User: A tryptophan, one of an adjacent pair, sits in the site this antibody Fv faces on a DUF1033 domain-containing protein from Staphylococcaceae.

Target: MYEVVIVRADYEGWWLFEGWQDDIITRHQFNDDAALTAGYSSIINQMKKEYNSYIQGKYDLYAFFNACEIEFCEDCDEDVQIYYTPIMTKDNEIYRK

Starting Fv: VH: EVQLVQSGAEVKKPGESLKISCKGSGYRFRRSEDGWVRQMPGKGLEWMGIIYLHKSTIRYSPSFQGQVTISADKSITTAYLQWSSLKASDTAMYYCARPEPENPFTILLLWGQGTLVTVSS VL: DIVMTQTPLSSPVTLGQPASISCRSSQSLVKYFGVNQLSWLQQRPGQPPRLLIYEASTRASGVPDRFSGSGAGTDFTLKISRVEAEDVGVYYCMQMVQSSRTFGGGTKVEIK

Structure prediction before any mutation:
Amino acid sequence: MYEVVIVRADYEGWWLFEGWQDDIITRHQFNDDAALTAGYSSIINQMKKEYNSYIQGKYDLYAFFNACEIEFCEDCDEDVQIYYTPIMTKDNEIYRK
Amino acid sequence: EVQLVQSGAEVKKPGESLKISCKGSGYRFRRSEDGWVRQMPGKGLEWMGIIYLHKSTIRYSPSFQGQVTISADKSITTAYLQWSSLKASDTAMYYCARPEPENPFTILLLWGQGTLVTVSS
Amino acid sequence: DIVMTQTPLSSPVTLGQPASISCRSSQSLVKYFGVNQLSWLQQRPGQPPRLLIYEASTRASGVPDRFSGSGAGTDFTLKISRVEAEDVGVYYCMQMVQSSRTFGGGTKVEIK
Repeated sequence: MYEVVIVRADYEGWWLFEGWQDDIITRHQFNDDAALTAGYSSIINQMKKEYNSYIQGKYDLYAFFNACEIEFCEDCDEDVQIYYTPIMTKDNEIYRK
Repeated sequence: EVQLVQSGAEVKKPGESLKISCKGSGYRFRRSEDGWVRQMPGKGLEWMGIIYLHKSTIRYSPSFQGQVTISADKSITTAYLQWSSLKASDTAMYYCARPEPENPFTILLLWGQGTLVTVSS
Repeated sequence: DIVMTQTPLSSPVTLGQPASISCRSSQSLVKYFGVNQLSWLQQRPGQPPRLLIYEASTRASGVPDRFSGSGAGTDFTLKISRVEAEDVGVYYCMQMVQSSRTFGGGTKVEIK
């Protein structure tokens, strides 16, 4: 099972905190490795158009965000930025190319 | 400076309840986890369990499931370890540990000073 | 549960000489992106534990470079290149793969 998953969180999805799979909001399925690689590139390009901004960080992963999409963080008593991070997986595990 | 401050030492009798605390101070804490570690006198370290503060999800070590309660108050960045009925065998040093918030992939960088719990008749 | 086996139990060392501590896990500690989720802790007498090494080989901030970690999969080593008096204490390995963390039994380093 080849997928690109979208992680929505108040942190960049590349931190991969324990339980990060619970923050997956979208799954895109692909038939094989080649389709996954092409699909990932396509999803990245589409998200560059959909979101105001992005940063590239740990593991060369992207975190996309809109500056106006903020949520209150009770633990820090302040508003925090929401990020969307696409991640490639195979059989529900992080997939490396 | 970021640090974890635990509540003071406790001297208790068997059968009494107890709740000890671990408060974070310094920088704000987000997407954090708080683990609890027991060290019996003269013994090694034992993992008790963890709470994921941003989700309030709790995972206990099998040996401690049903023996203690882990909880948190995220509004004051404080985690708790609680017994409903202490036993003499609960006499130990208890540590809390967290990853550094500004570098959340750094695991167990922050350790509390320890809380000594003595349970004796 | 992942069982962590640590050797030796005790390592008496002459000042300025090297020390080597072994840790073996019952299953692989490799996780995301090929990263080994193993930490090394130091506990000096009367003090809380202190992180020395994470991800098998990365020194934590403020840890002297005489401490080094190596290994992968199930076999890991902590080395102290030249033992100093302040290095006396108990050293633990710890797996960070599962939420139910487990420690090795500890290795006491002492000056002989």

How should I read the rounds?

Advisor: Every structure and binding effect here comes from computation rather than measurement. Each round is compared with the template, the best design so far. HC and LC mark heavy- and light-chain residues, numbered sequentially along each chain; unmarked residues, like that tryptophan, W15, are the target's.

User: What do HC R31N, LC F33Q and LC S99R do?

Advisor: HC R31 touches D10, Y11 and F17; LC F33 nestles among L16, Y59, I94 and R96; LC S99 grazes E18. The swaps are predicted to destabilize the complex. No reliable pose emerges, but glutamine may be too polar for that largely hydrophobic patch.

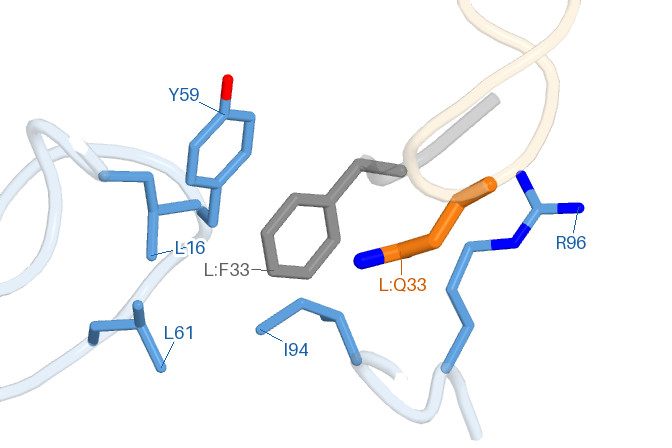
LC F33Q beside L16, Y59 and I94, with the old side chain gray, the new orange and target residues blue. The close-ups each come from a single predicted structure, whose polar contacts are dashed; the discussion ignores those that don't recur across predictions.

User: And HC Y52K, LC Y32V and LC F33L?

Advisor: HC Y52 hydrogen-bonds to E18; LC Y32 bonds to W20 and shares L16 and I94 with LC F33. This set is predicted to destabilize the complex. Its placement is uncertain, though losing three rings plausibly costs packing.

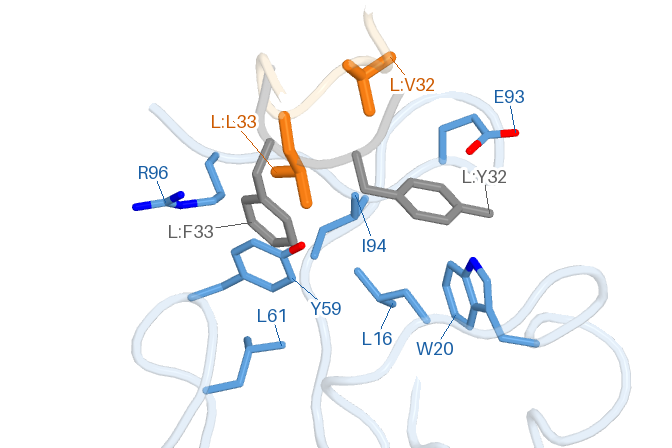
LC F33L and LC Y32V near L16, W20 and I94.

User: What about HC F29I, LC F33I and LC G34R?

Advisor: Only LC F33 has steady contacts, around L16. The round is predicted to destabilize the complex. The geometry is unresolved; isoleucine may cover the patch less well than a ring.

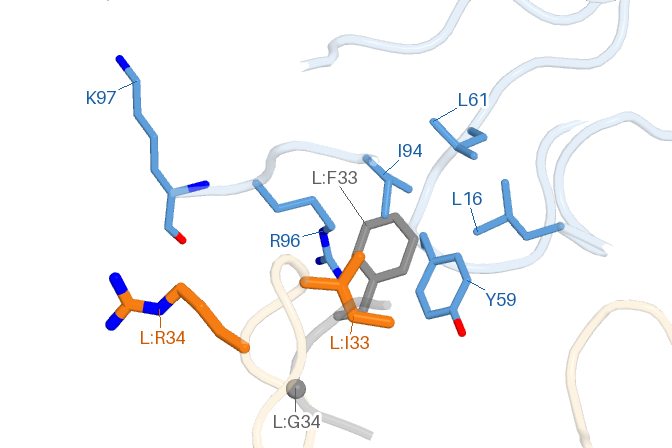
LC F33I and LC G34R near Y59, I94 and R96.

User: Suppose LC F33I comes with HC K55R and HC F105Y?

Advisor: Besides LC F33's patch, this involves HC K55's salt bridge to D23 and HC F105's packing against W15 and K58. The combination is predicted to destabilize the complex, with no dependable pose. The recurring LC F33 replacement is a suspect, though never isolated.

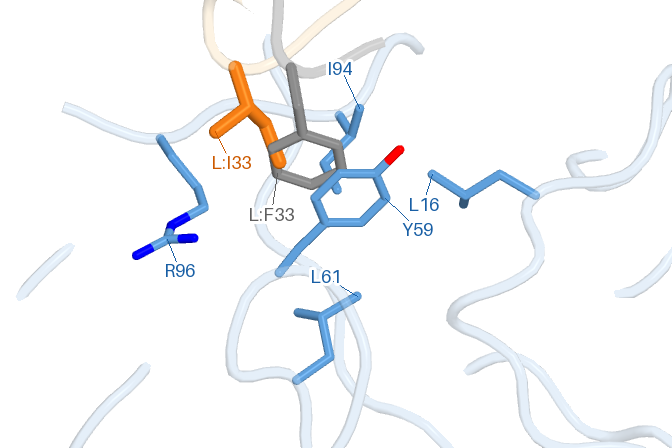
LC F33I among L16, Y59 and I94.

User: How do HC R30Y, HC L53Y and LC E55Y fare?

Advisor: HC R30 pairs with D10 and lies against C76 and V80, HC L53 has no steady partner, and LC E55 brushes K58. The tyrosines are predicted to destabilize the complex. Their contacts are unclear; leaving D10 unpaired may hurt.

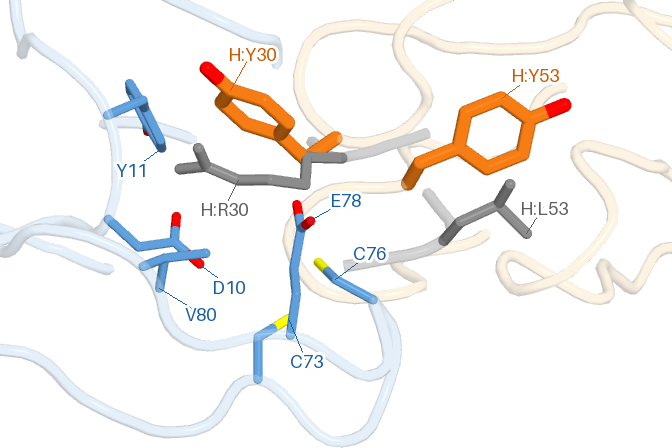
HC R30Y and HC L53Y near D10, Y11 and C76.

User: Next, HC R30F, HC H54R and LC F33Y?

Advisor: HC R30 holds D10, HC H54 lacks steady contacts, and LC F33 occupies the L16 patch. Together the swaps are predicted to stabilize the complex greatly, and all enter the template.

HC F30 keeps C76 and V80, while HC R54 takes over the D10 salt bridge and meets Y11. LC Y33 retains the patch, adding L61 and a backbone hydrogen bond with R96, although HC Y52 loses its bond to E18. Wider packing with D10 still paired probably helps, but no swap earns sole credit.

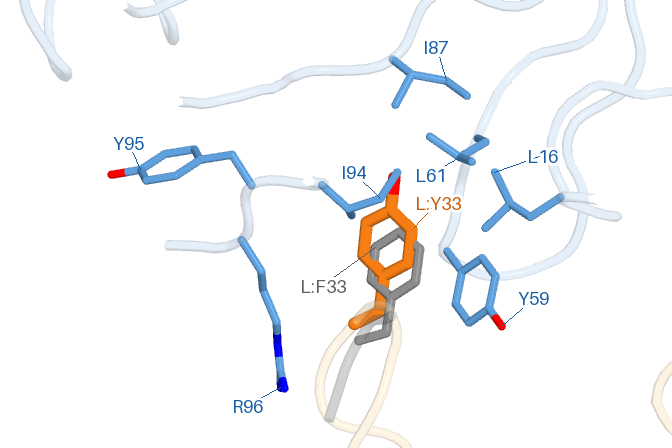
LC F33Y with L16, Y59, L61 and R96.

User: What follows from HC R28G, HC R31W and LC G34A?

Advisor: HC R28 pairs with E78, HC R31 bonds to D10's backbone, and LC G34 skims R96. These swaps are predicted to destabilize the complex severely. Without a trustworthy pose, I can only suspect that this acidic surface favors the arginines.

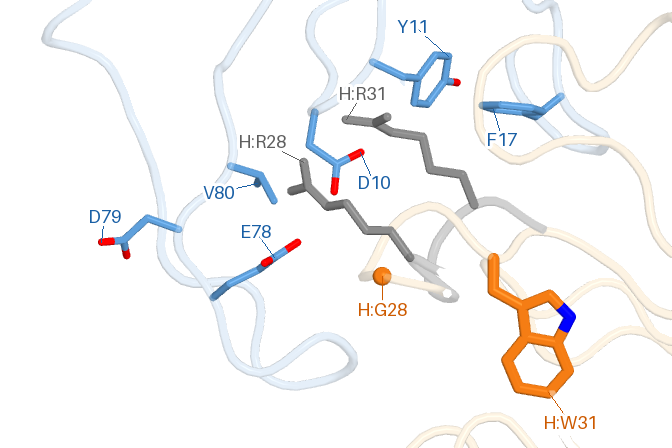
HC R31W and HC R28G near D10, F17 and E78.

User: And HC R28Y, HC Y52N and LC G34Y?

Advisor: The old residues meet E78, E18 and, faintly, R96, respectively. Replacing them is predicted to destabilize the complex strongly. No clear pose explains why; lost charge pairing or crowding could contribute.

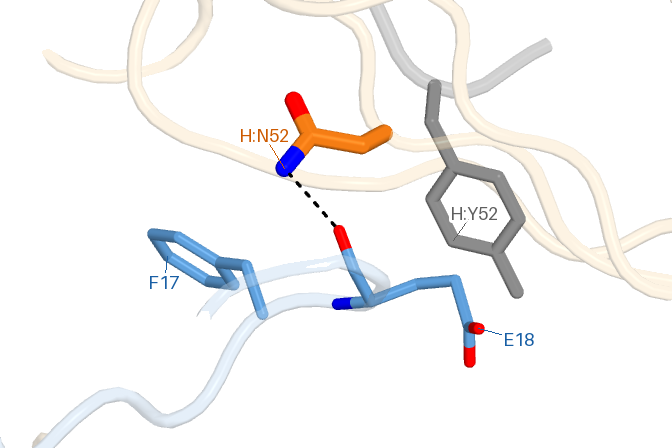
HC Y52N beside F17 and E18.

User: What about HC Y52R, HC R54A and HC L108R?

Advisor: HC Y52 rests on E18, HC R54 engages D10 and Y11, and HC L108 has no steady contact. The round is predicted to stabilize the complex and becomes the template.

The pose shifts. HC R52 hydrogen-bonds to the backbone of E18 and G19 and forms a salt bridge with D23, while HC A54 and HC R108 lack steady partners. HC E33 gains F17 and E18, and HC I50 gains E18. Arginine's reach and multiple donors plausibly help outweigh contacts lost at D10, C76 and W15.

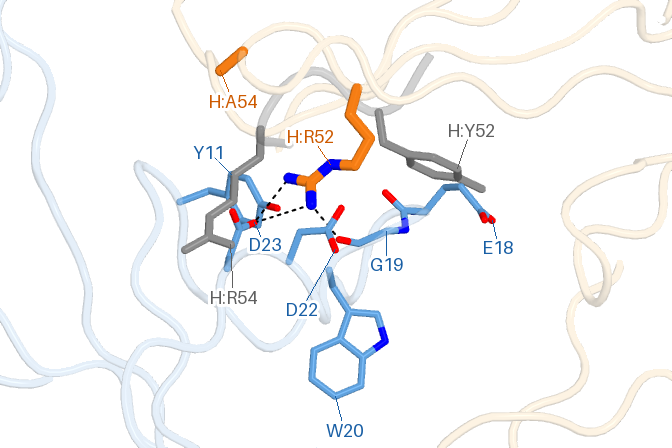
HC Y52R and HC R54A near Y11, E18, G19 and D23.

User: Then HC R28Y, HC N103Y and HC F105S?

Advisor: HC R28 now only grazes D10 and C76, HC N103 brushes W15, and HC F105 lies against G57 and K58. This variant is predicted to destabilize the complex. HC Y28 gains Y11 and E12, and HC Y103 gains I55, but serine hardly reaches the target. Lost packing there and around F17 and E18 may outweigh the gains.

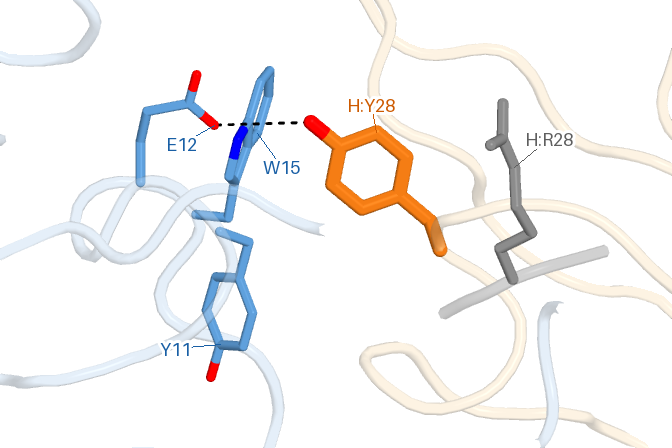
HC R28Y with Y11, E12 and W15.

User: How about HC F30T, HC R52F and HC T106G?

Advisor: HC F30 touches C73, HC R52 holds E18, G19 and D23, and HC T106 skims W15. The trio is predicted to destabilize the complex sharply. HC T30 meets C76 and HC G106 still skims W15. HC F52 keeps only E18 packing, so the missing polar bonds are a likely cause.

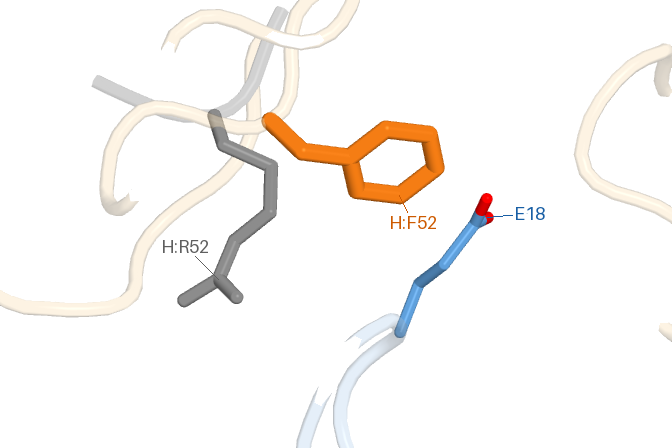
HC R52F beside E18.

User: And HC R52Y, HC N103Y and HC F105D?

Advisor: These replace that same arginine network, a light touch on W15, and packing against G57 and K58. They are predicted to destabilize the complex greatly. In a shifted pose, HC Y52 merely rests on E18 and HC Y103 grazes W15. HC D105 meets W15 and pairs with K58, apparently too little compensation.

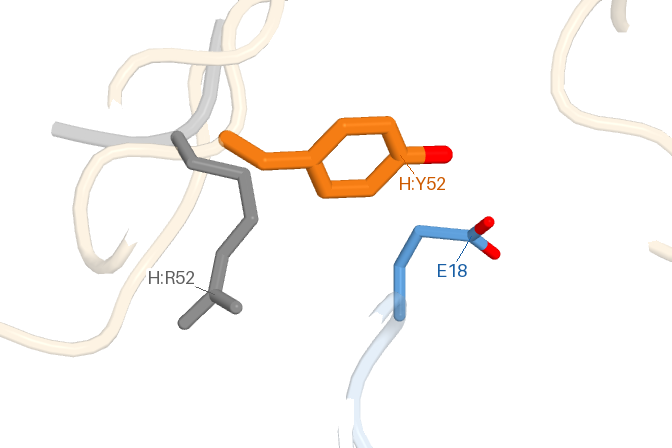
HC R52Y beside E18.

User: What do HC F105N, HC T106L and LC Y32Q do?

Advisor: HC F105 covers G57 and K58, HC T106 brushes W15, and LC Y32 contacts L16, W20 and I94. The change is predicted to destabilize the complex markedly. Both new HC residues only graze W15, LC Q32 loses W20, and HC P104 loses its backbone bond with K58. The two rings may brace their loops against the target.

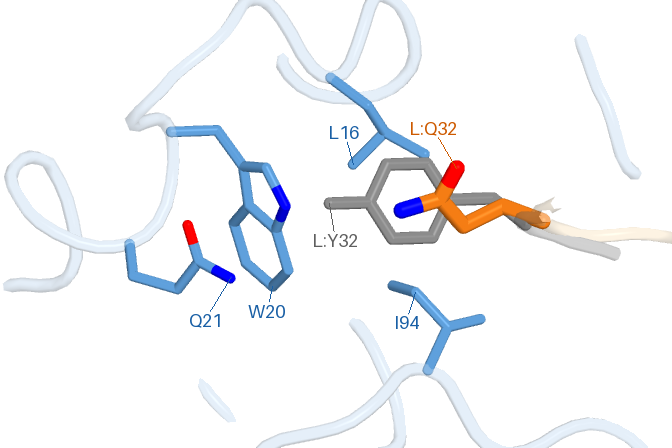
LC Y32Q near L16, W20 and I94.

User: Suppose it is HC R31S, HC E33R and LC Y32L?

Advisor: HC R31 engages D10 and E71, HC E33 meets F17 and E18's backbone, and LC Y32 bonds to W20. These swaps are predicted to destabilize the complex heavily. The pose is uncertain, but adding positive charge near acidic residues seems insufficient to replace specific bonds.

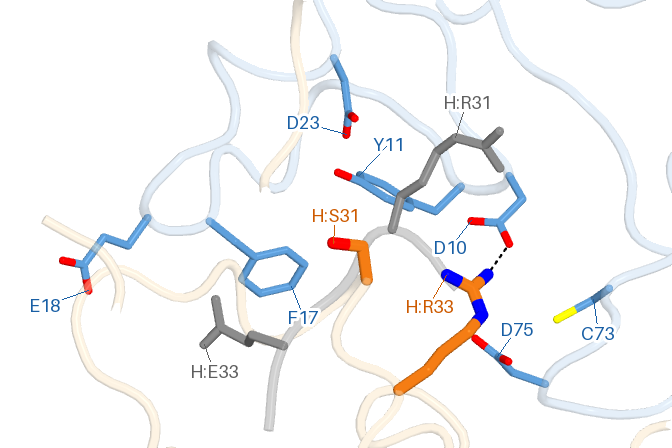
HC R31S and HC E33R near D10, F17 and E18.

User: What about HC I50R, HC K55I and HC F105T?

Advisor: HC I50 leans on E18, HC K55 skims D22 and D23, and HC F105 covers G57 and K58. This round is predicted to destabilize the complex. HC R50 pairs with E18, HC I55 meets D22, and HC T105 just brushes W15. HC E33 and HC R52 lose their bonds to E18's backbone, so the new salt bridge may disrupt a better arrangement.

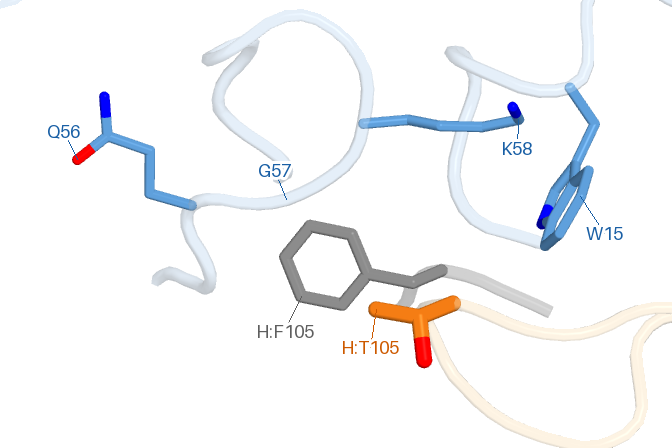
HC F105T near W15, G57 and K58.

User: And HC R31E, HC E33M and HC P101A?

Advisor: HC R31 pairs with E71, HC E33 contacts F17 and E18, and HC P101 sits against W15 and F17. The set is predicted to destabilize the complex. HC E31 touches D10 but lies near D23, probably causing repulsion. HC M33 keeps E18 and HC A101 keeps W15, yet both lose F17.

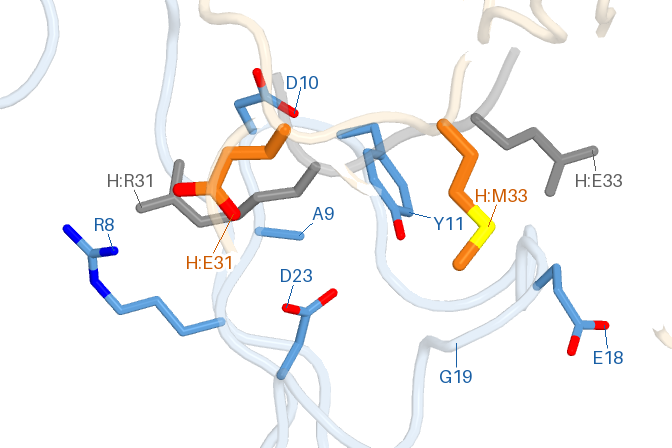
HC R31E and HC E33M near D10, E18 and D23.

User: How do HC R31L, LC Y32V and LC E55F fare?

Advisor: HC R31 and LC E55 form salt bridges with E71 and K58, respectively, and LC Y32 bonds to W20. Swapping them is predicted to destabilize the complex substantially. No pose is dependable, but these nonpolar side chains cannot make such bonds, which likely matters.

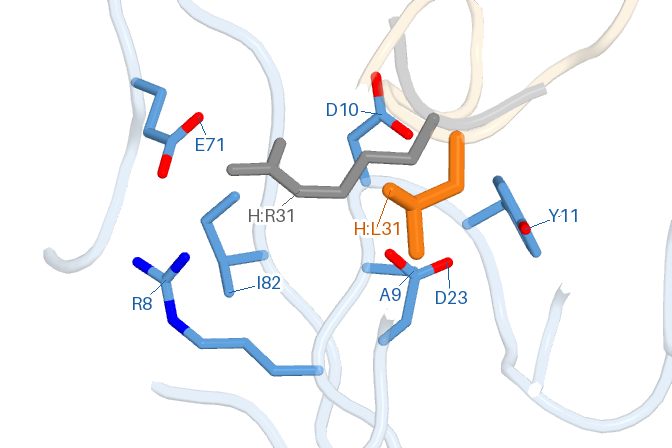
HC R31L near D10, Y11 and E71.

User: Which design is best overall, and what does this target want?

Advisor: The best carries HC R30F, HC Y52R, HC H54A, HC L108R and LC F33Y. Together they are predicted to stabilize the complex greatly relative to the start, with moderate confidence in the modelled interface.

Its sequence: VH: EVQLVQSGAEVKKPGESLKISCKGSGYRFFRSEDGWVRQMPGKGLEWMGIIRLAKSTIRYSPSFQGQVTISADKSITTAYLQWSSLKASDTAMYYCARPEPENPFTIRLLWGQGTLVTVSS VL: DIVMTQTPLSSPVTLGQPASISCRSSQSLVKYYGVNQLSWLQQRPGQPPRLLIYEASTRASGVPDRFSGSGAGTDFTLKISRVEAEDVGVYYCMQMVQSSRTFGGGTKVEIK

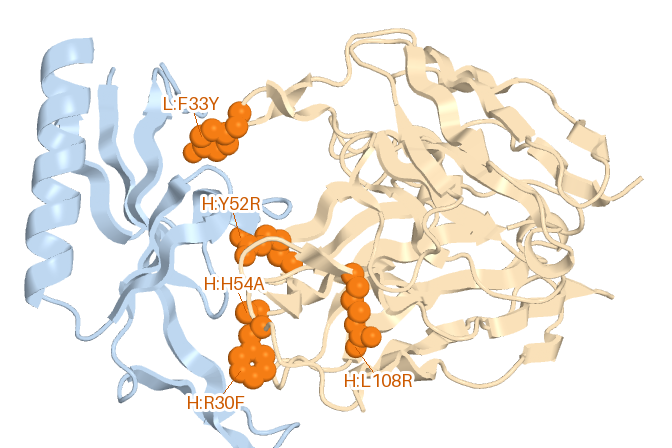
The whole complex, target pale blue and binder pale orange, with side chains that differ from the start as orange spheres.

The predictions favor well-placed charges: HC R52 reaching D23 and the backbone of E18 and G19, HC R31 pairing with E71, HC R59 with E18, and LC E55 with K58. They also favor rings: LC Y32 at W20, LC Y33 across the L16 patch, and HC F105 against G57 and K58. HC P101 and HC I107 supply nonpolar cover for W15 and F17, while HC E33 links F17 with E18's backbone.

Because swaps come in groups, each single-position preference is an inference. On that basis, the predictions argue against trading those aromatics for smaller side chains, removing the positive charge of HC R31, or gaining a salt bridge at the expense of the hydrogen bonds around E18.